# Tuning a nanobody against dephospho-CoA kinase

A phenylalanine near the end of a helix is the landmark of this site on Limosilactobacillus dephospho-CoA kinase, and several parts of the starting nanobody close around it. All structures and binding outcomes here come from computation, with nothing measured.

Target sequence: MTKLIGLTGGIATGKSTVSTLLRLSGYPVIDADQLVRQLQTAHSKGLERLTAVFGSGILNADQTLNRQALGSLVFSDQTKLAKLNMVMQPLIRDEIWRQVKNYQKQQIPYVILDAPLLFEENYADECDLVVVVATDHQIQVQRLMKRNGYSQAEAEQRIDSQMPLAEKKRLADIVIDNNGSKEELKRQVAGLIDQMHNNRL

Starting nanobody: QVQLQESGGGLVQPGGSLRLSCAASGSISSNNVMGWYRQVPGKERELVATISIYGVETFADSARGRFTISRGNAKNTVYLQMNNLKPEDTAVYYCWSELPGYVTYETWGQGTQVTVSS

This is the structural model for those sequences.
Amino acid sequence: MTKLIGLTGGIATGKSTVSTLLRLSGYPVIDADQLVRQLQTAHSKGLERLTAVFGSGILNADQTLNRQALGSLVFSDQTKLAKLNMVMQPLIRDEIWRQVKNYQKQQIPYVILDAPLLFEENYADECDLVVVVATDHQIQVQRLMKRNGYSQAEAEQRIDSQMPLAEKKRLADIVIDNNGSKEELKRQVAGLIDQMHNNRL
Amino acid sequence: QVQLQESGGGLVQPGGSLRLSCAASGSISSNNVMGWYRQVPGKERELVATISIYGVETFADSARGRFTISRGNAKNTVYLQMNNLKPEDTAVYYCWSELPGYVTYETWGQGTQVTVSS
């Protein structure tokens, strides 16, 4: 039976490095953010259902999603936000499971669900195991300031807009701490991969 | 389009206090982040304070220890209590809100003037 491993973390914790290492080791990776975007492209099943619910006013002239129009509608109305979630969440879950079932036919033992908002968007209950990539808050701040050019307050705001990393760590089955060198991170990921190869997860 | 409406600005002496309020022009979703930015003429807007949907408060260094932020029970409002005001706090203060999720949305208020002068 194919197991679904949720991979998440905080902003600037190095989750993408872990995701890349797992993919290079031969494990399929499902990118949750990409699934959301694909379901919102012109002529997609997702956008068709959103248009049926919210009307054609959420479309640009070229039939792409007008993100400002949809955003404004759901910002101003809790019921409309609930409807957006009710359209999107089942479609994402169905696509995740469709891909997992295809990998199960290929006898692949583990599939990675790479989801920055794994807990916030309630994907964690779909996973057999959850891996959290974590760093100290100060390191997240410094990395965001360097990477994005944010002020310290802006970096803190971005980090604090997500579920606290301490809570994510408590909910995790496995925590990968990325406070040290790249080599230490690679060694921790190698240990995880070894457990996966031995079916110890 | 939803409008954020600020109030409570004005003229105050150094060392004084002001309480800024911001309300949405209707019912807004409870999942939004709310906060305050400020802008001195000729400069970019800068973050002053925010409060997340998880209740986590963030402050600029210039505000830390002097300002507090809170949300109203209806979650359509945010308040900025500004104490021990200094001339350098003189700016237009903007209410700000962001809704995260499958589509993100950001909106701004019209601004309220705060002037700290002896």
């Amino acid at each position: 039976m194919t197991k679904l491993i949720g991979l998440t973390g905080g902003i600037a914790t190095g989750k993408s490095t872990v995701s890349t290492l797992l993919r290079l080791s031969g494990y399929p990776v499902i990118d949750a953010d990409q699934l959301v975007r694909q379901l919102q492209t012109a002529h997609s099943k997702g956008l068709e259902r959103l248009t049926a619910v919210f009307g054609s006013g959420i479309l640009n002239a070229d039939q792409t999603l007008n993100r400002q129009a949809l955003g404004s509608l759901v910002f101003s109305d809790q019921t409309k936000l609930a409807k957006l979630n009710m359209v999107m969440q089942p479609l994402i879950r169905d696509e995740i499971w469709r891909q997992v079932k295809n990998y199960q036919k290929q006898q692949i033992p583990y599939v990675i669900l790479d989801a920055p908002l794994l807990f916030e968007e309630n994907y964690a209950d779909e996973c057999d195991l959850v891996v959290v990539v974590a760093t100290d808050h100060q390191i997240q701040v410094q990395r965001l300031m360097k990477r994005n050019g944010y002020s310290q307050a802006e970096a803190e705001q971005r980090i604090d807009s997500q579920m606290p990393l301490a809570e994510k760590k408590r909910l995790a089955d496995i925590v990968i701490d990325n406070n040290g060198s790249k080599e230490e991170l690679k060694r921790q990921v190698a240990g995880l991969i070894d457990q996966m190869h031995n079916n110890r997860l | 389009q939803v409008q954020l409406q600020e109030s409570g600005g004005g003229l105050v002496q150094p060392g004084g206090s002001l309480r800024l309020s911001c309300a949405a022009s209707g019912s807004i979703s409870s999942n939004n982040v709310m906060g305050w930015y400020r802008q001195v003429p000729g400069k970019e807007r800068e973050l002053v304070a925010t409060i997340s949907i998880y209740g986590v408060e963030t402050f600029a260094d210039s505000a830390r220890g002097r300002f507090t932020i809170s949300r109203g029970n209806a979650k359509n409002t945010v308040y900025l209590q500004m104490n021990n005001l200094k001339p350098e706090d003189t700016a237009v203060y903007y209410c700000w809100s962001e809704l995260p999720g499958y589509v993100t949305y950001e909106t701004w208020g019209q601004g309220t003037q705060v002037t700290v002068s002896s």

Numbering runs sequentially along each chain, without an antibody scheme. The phenylalanine, target F75, meets the binder's N-terminus, CDR1 and CDR3. CDR2 lies along a second target stretch, A153 to P164. Each design mutates the parent sequence, the best binder so far.

## T58P and T104I

Changing T to P at position 58 and T to I at position 104 is predicted to be severely damaging. Proline cannot supply binder T58's hydrogen bond to target D160, while binder T104 has no stable contact to lose. The design has no reliable pose, so the cause stays open.

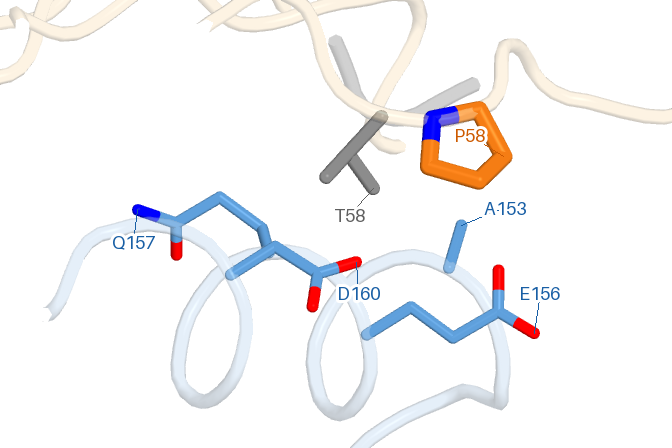
T to P at position 58 near target E156, Q157 and D160, with the old side chain gray, the new orange and the target blue. Here and below, any dashes link polar atoms that lie close in one sampled model; a bond that most other predictions lack is treated as absent in the text.

## I53Q and T58P

With I to Q at position 53 and T to P at position 58, the nanobody is predicted to bind better. Binder position 53 has no lasting contact either way, and P58 keeps only target E156. Binder Q3 takes over from V2 against target F75 and hydrogen-bonds to target S72. The local contacts don't explain the gain, but P58 alone seems unlikely to account for the previous loss. This becomes the parent sequence.

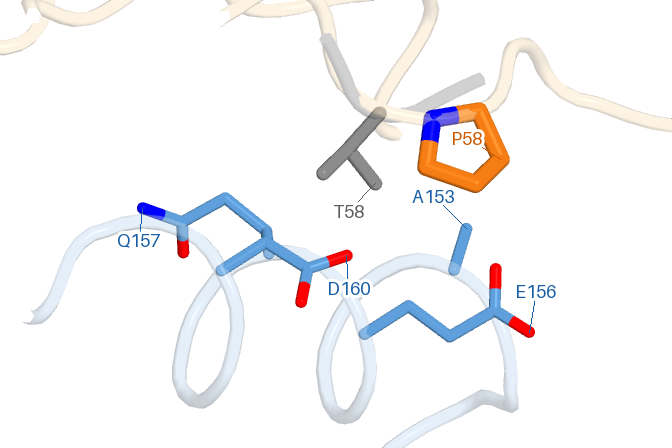
T to P at position 58 beside target A153, E156, Q157 and D160.

## S52H, E57Q, E98M and L99V

Together, S to H at position 52, E to Q at 57, E to M at 98 and L to V at 99 are predicted to impair binding greatly. No dependable pose emerges. Methionine cannot keep binder E98's salt bridge to target R158, and valine shortens the side chain facing target V74, F75 and L81; either could contribute.

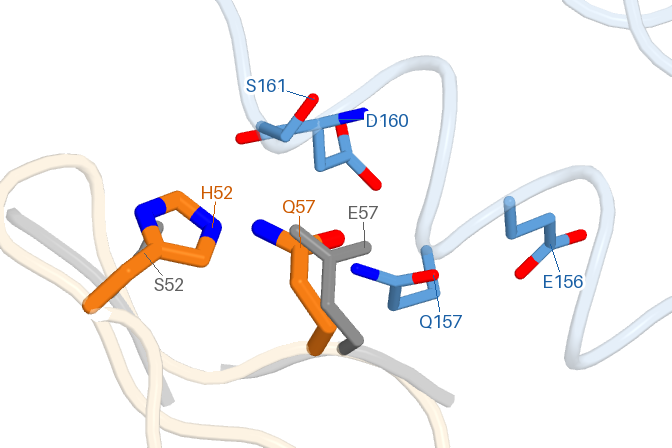
E to Q at position 57 and S to H at 52, near target Q157, D160 and S161.

## Y54M and L99I

Mutating Y to M at position 54 and L to I at 99 is expected to reduce affinity sharply. The binder loses a ring lying along target S161 to P164, and isoleucine's earlier branch may fit poorly beside target F75. Without a trustworthy pose, both explanations are tentative.

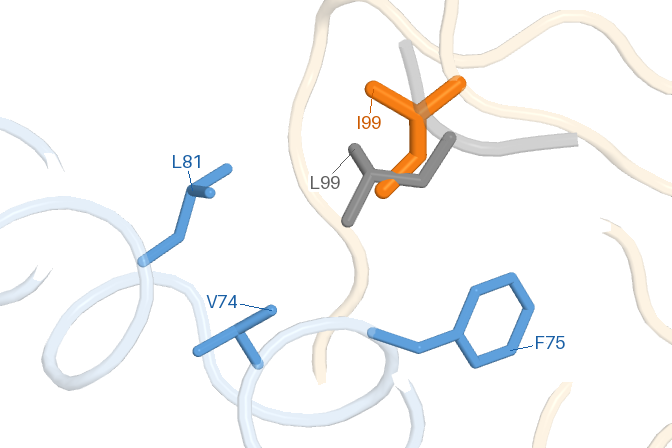
L to I at position 99, laid onto the parent's pose by target V74, F75 and L81.

## V33D and P58T

The pairing of V to D at position 33 and P to T at 58 is predicted to be tolerated, with essentially no change. Binder D33 hydrogen-bonds to target S161, and T58 regains its bond to target D160. Losing the binder's Q3 contacts may offset these gains. The parent sequence stays.

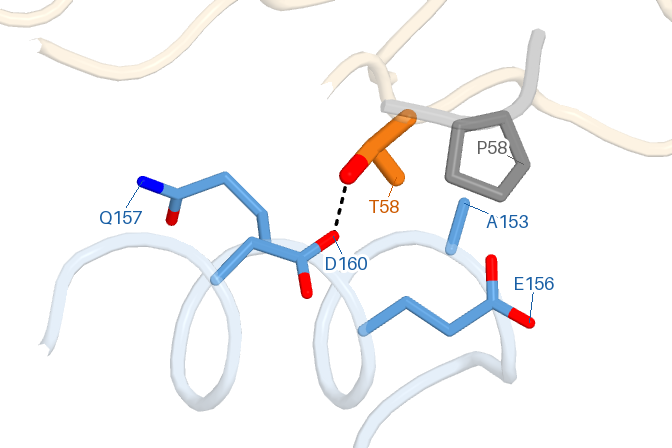
P to T at position 58 against target A153, E156, Q157 and D160.

## S27T and V103W

A design with S to T at position 27 and V to W at 103 is predicted to bind far worse. Binder T27 loses a backbone hydrogen bond to target Q78. The tryptophan leaves target R67 and reaches Q40 and M88, so its bulk may alter how CDR3 sits between the helices.

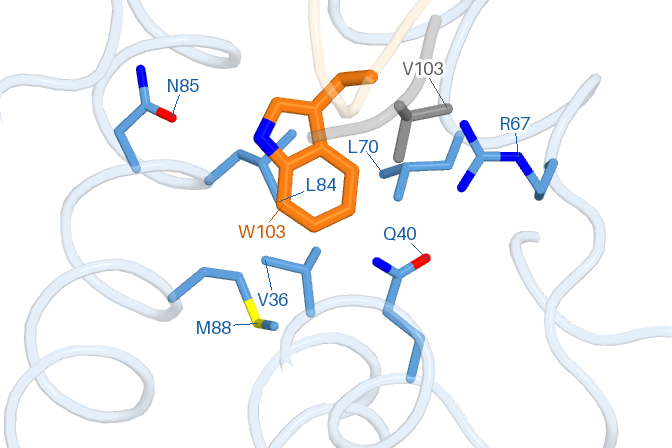
V to W at position 103 among target Q40, R67, L70, L84 and M88.

## E57D and Y105P

Combining E to D at position 57 with Y to P at 105 is predicted to be very damaging. The binder cannot be placed reliably. Aspartate retains the negative charge that sits near target D160, while proline removes the ring covering target Q68, G71, S72 and F75 and may distort CDR3.

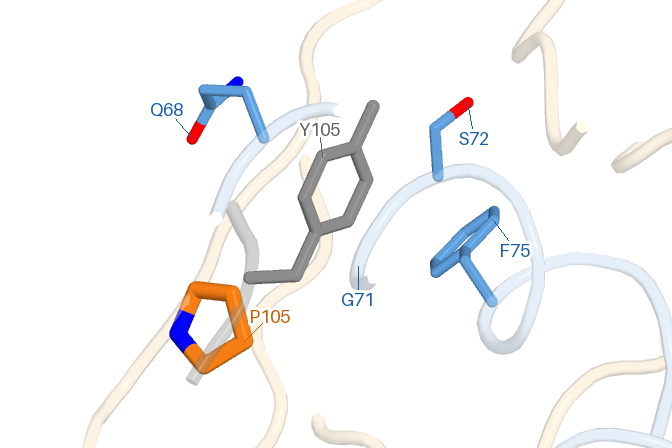
Y to P at position 105, overlaid on the parent's pose by target Q68, G71, S72 and F75.

## E57Y and Y105L

Affinity is expected to fall steeply with E to Y at position 57 and Y to L at 105. Removing the charge near target D160 looks reasonable, yet no convincing pose results. Leucine may substitute poorly for a flat ring over target G71, where the absent side chain exposes the helix backbone.

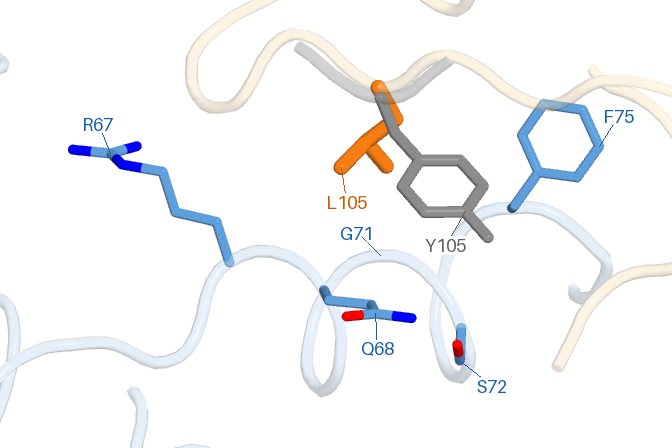
Y to L at position 105 near target Q68, G71, S72 and F75.

## Y54V and Y102F

Changing Y to V at position 54 and Y to F at 102 is predicted to impair binding severely. Phenylalanine retains the ring that meets target V36, M88 and I92, whereas valine probably cannot span target S161 to P164. The pose is uncertain, however, and the lost hydroxyl at binder position 102 could also matter.

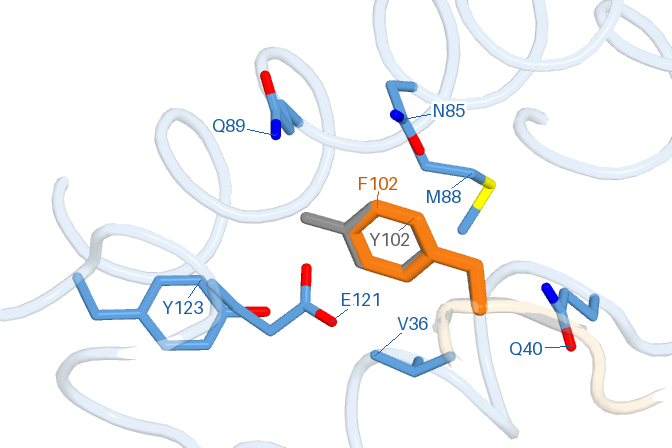
Y to F at position 102 among target V36, M88, E121 and Y123.

## I28L and Y105W

With I to L at position 28 and Y to W at 105, the design is predicted to bind much worse. Binder L28 still meets target F75, and W105 touches the same residues as the tyrosine. These contacts leave the loss unexplained.

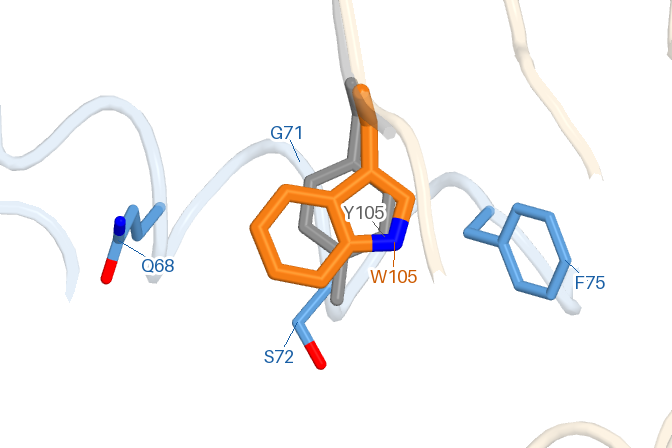
Y to W at position 105 over target Q68, G71, S72 and F75.

## G101R and Y105F

Mutating G to R at position 101 and Y to F at 105 is expected to reduce affinity greatly. This is despite a salt bridge from binder R101 to target E121 and preserved packing by F105. CDR1 loses backbone hydrogen bonds to target D77 and Q78, suggesting a shifted fit; glycine's flexibility or tyrosine's hydroxyl may matter.

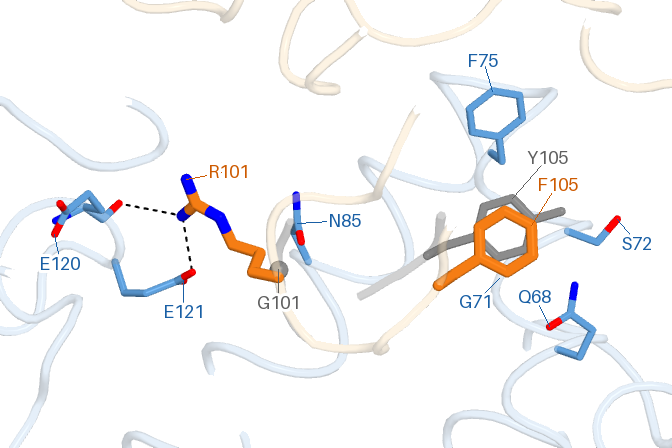
Y to F at position 105 and G to R at 101, with target G71, F75, E120 and E121.

## G26L, S29R, Y54H and P58T

The combination of G to L at position 26, S to R at 29, Y to H at 54 and P to T at 58 is predicted to be highly damaging. Binder L26 only grazes the target, while R29 rests on target Q78 and T58 on A153, E156 and Q157. Binder H54 lets go of target S161 to P164, a plausible cause, though not isolated here.

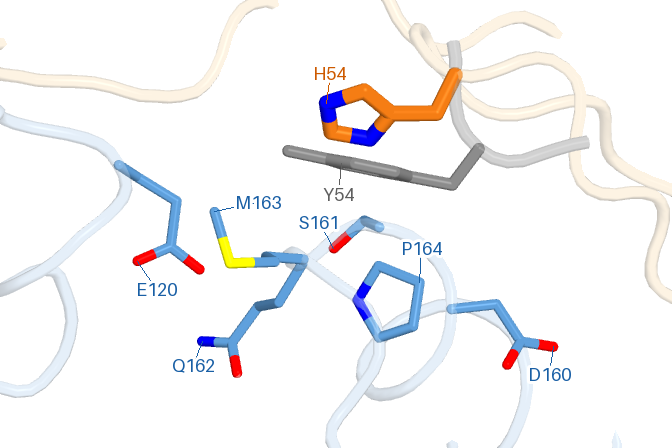
Y to H at position 54 beside target S161, Q162, M163 and P164.

## S29L and P58A

The nanobody is predicted to bind far worse with S to L at position 29 and P to A at 58. Leucine spreads over target F75 to Q78 and L81, while alanine only brushes the target's E156 region and binder Q3 disengages. The extra CDR1 packing apparently does not compensate.

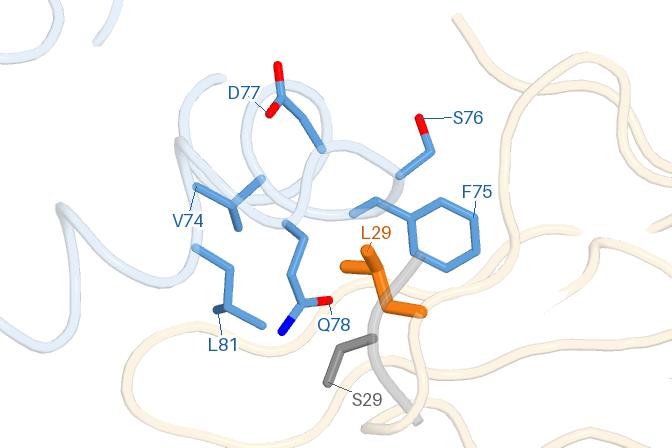
S to L at position 29 near target F75, D77, Q78 and L81.

## S29P, V33D, P58T and P100L

Together, S to P at position 29, V to D at 33, P to T at 58 and P to L at 100 are predicted to be advantageous. Binder P29 nestles against target F75, D77, Q78 and L81, perhaps also stiffening CDR1. Binder T58 again bonds to target D160, while D33 and L100 make only glancing contact. The mutations at 33 and 58 are neutral as a pair, which points to P29, L100 or both. All four enter the parent sequence.

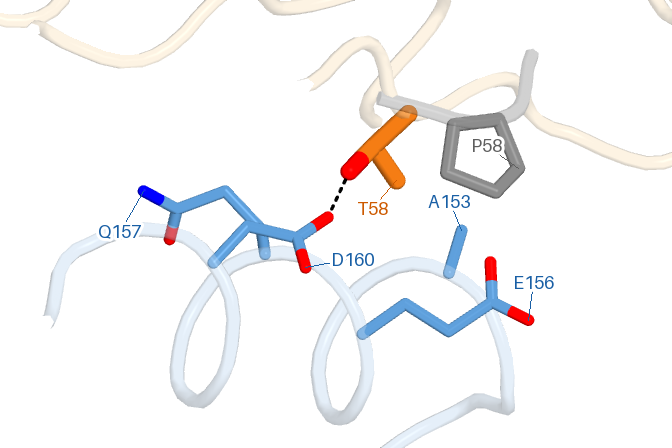
P to T at position 58 alongside target A153, E156, Q157 and D160.

## S52T and V56I

Changing S to T at position 52 and V to I at 56 is expected to enhance affinity. Threonine keeps the hydrogen bond to the backbone of target D160 and adds packing against D160 and S161; isoleucine stays on D160. Binder D33 now bonds to target Q157, although binder T58 retains only target A153. Slightly larger side chains may fill this surface more snugly. Both are carried forward.

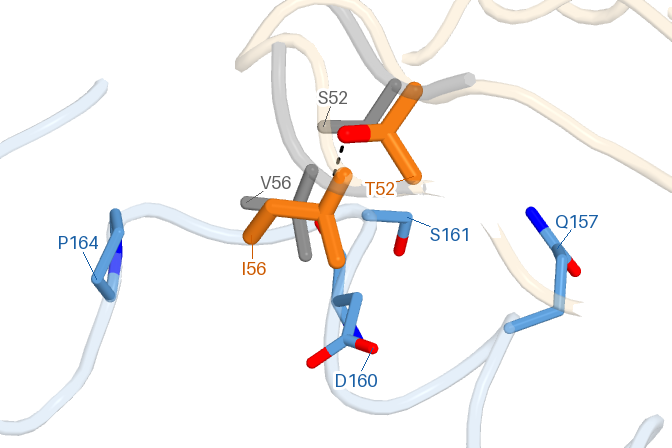
S to T at position 52 and V to I at 56, by target Q157, D160, S161 and P164.

## F59W, E98W, Y102T and V103H

Introducing F to W at position 59, E to W at 98, Y to T at 102 and V to H at 103 is predicted to impair binding heavily. Binder W59 stays peripheral, and W98 gives up the salt bridge to target R158. Binder T102 keeps only target V36, losing broad packing and hydrogen bonds to Q40, E121 and Y123. A new bond from binder H103 to target R67 seems poor compensation.

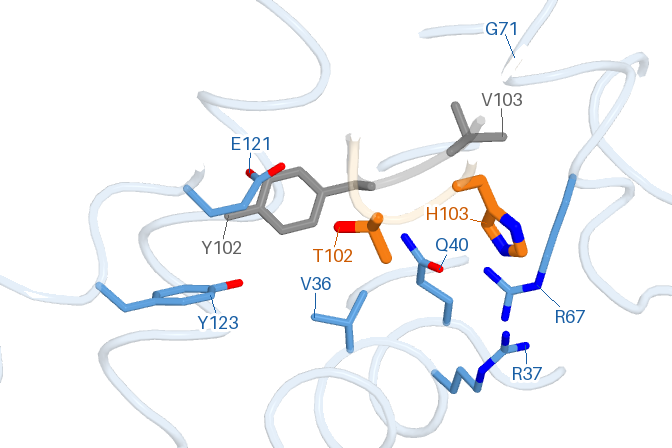
Y to T at position 102 and V to H at 103, among target V36, Q40, R67, E121 and Y123.

## Y54V and W96S

A design carrying Y to V at position 54 and W to S at 96 is predicted to bind much worse. Its placement is unreliable. The lost rings lie against target S161 to P164 and Q157 respectively, so the binder probably loses two supports on the same side.

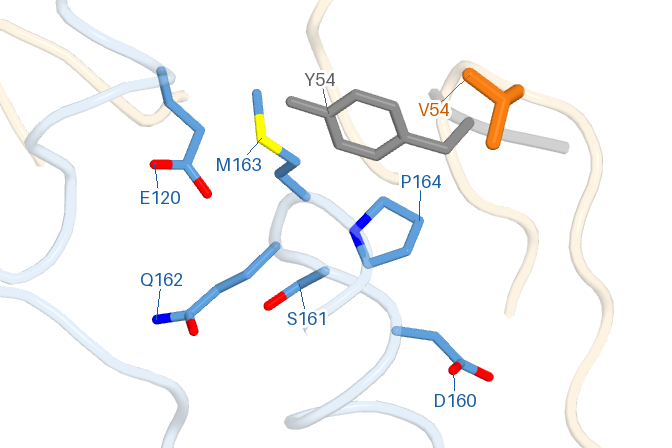
Y to V at position 54 near target S161, Q162, M163 and P164.

## I56L and Y105Q

Mutating I to L at position 56 and Y to Q at 105 is expected to reduce affinity. Leucine still meets target D160. Glutamine loses target Q68 but keeps G71, S72 and F75 and bonds to the S72 backbone, perhaps softening the loss of the ring. Binder W96 also leaves target Q157.

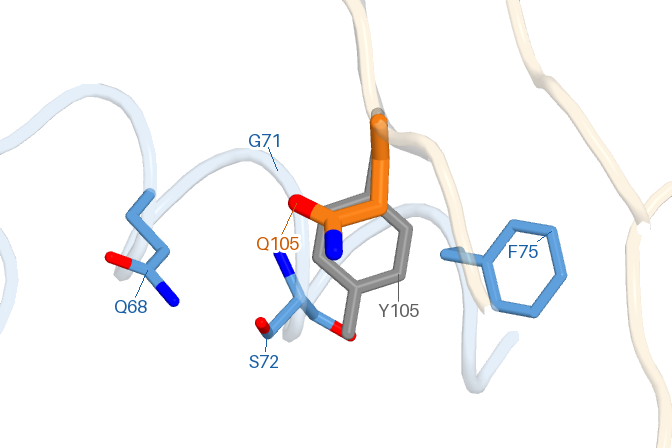
Y to Q at position 105 against target Q68, G71, S72 and F75.

## What this target wants

The best design carries P29, D33, T52, Q53, I56 and L100, with T58 restored. It has a confidently modelled interface and is predicted to bind far better than the starting nanobody.

Final sequence: QVQLQESGGGLVQPGGSLRLSCAASGSIPSNNDMGWYRQVPGKERELVATITQYGIETFADSARGRFTISRGNAKNTVYLQMNNLKPEDTAVYYCWSELLGYVTYETWGQGTQVTVSS

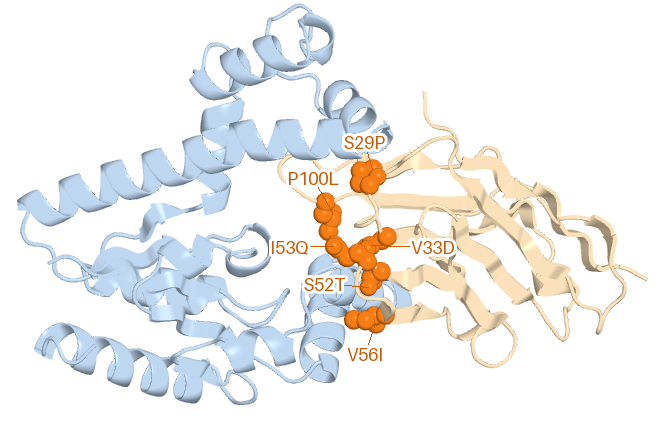
The final complex, with the target pale blue, the binder pale orange and side chains that differ from the start as orange spheres.

The predictions favor a largely nonpolar collar around target F75, built from binder V2, I28, P29, L99 and Y105, with CDR1 backbone hydrogen bonds to target Q78. In CDR3, they favor tyrosine at 102 for packing and hydrogen bonding, a compact valine at 103, and an acid at 98 facing target R158.

On the other side, they favor binder Y54 along target S161 to P164, modest branched side chains at binder positions 52 and 56 against target D160, and a hydrogen-bond partner for target Q157 at binder position 33.

They argue against replacing the binder's interface tyrosines, even with other aromatics, reshaping L99, or enlarging G101 or V103, although each such mutation is seen only alongside others. Added contacts alone are a poor guide: the predictions favor keeping the tyrosines and the salt bridge while adjusting the fit around them.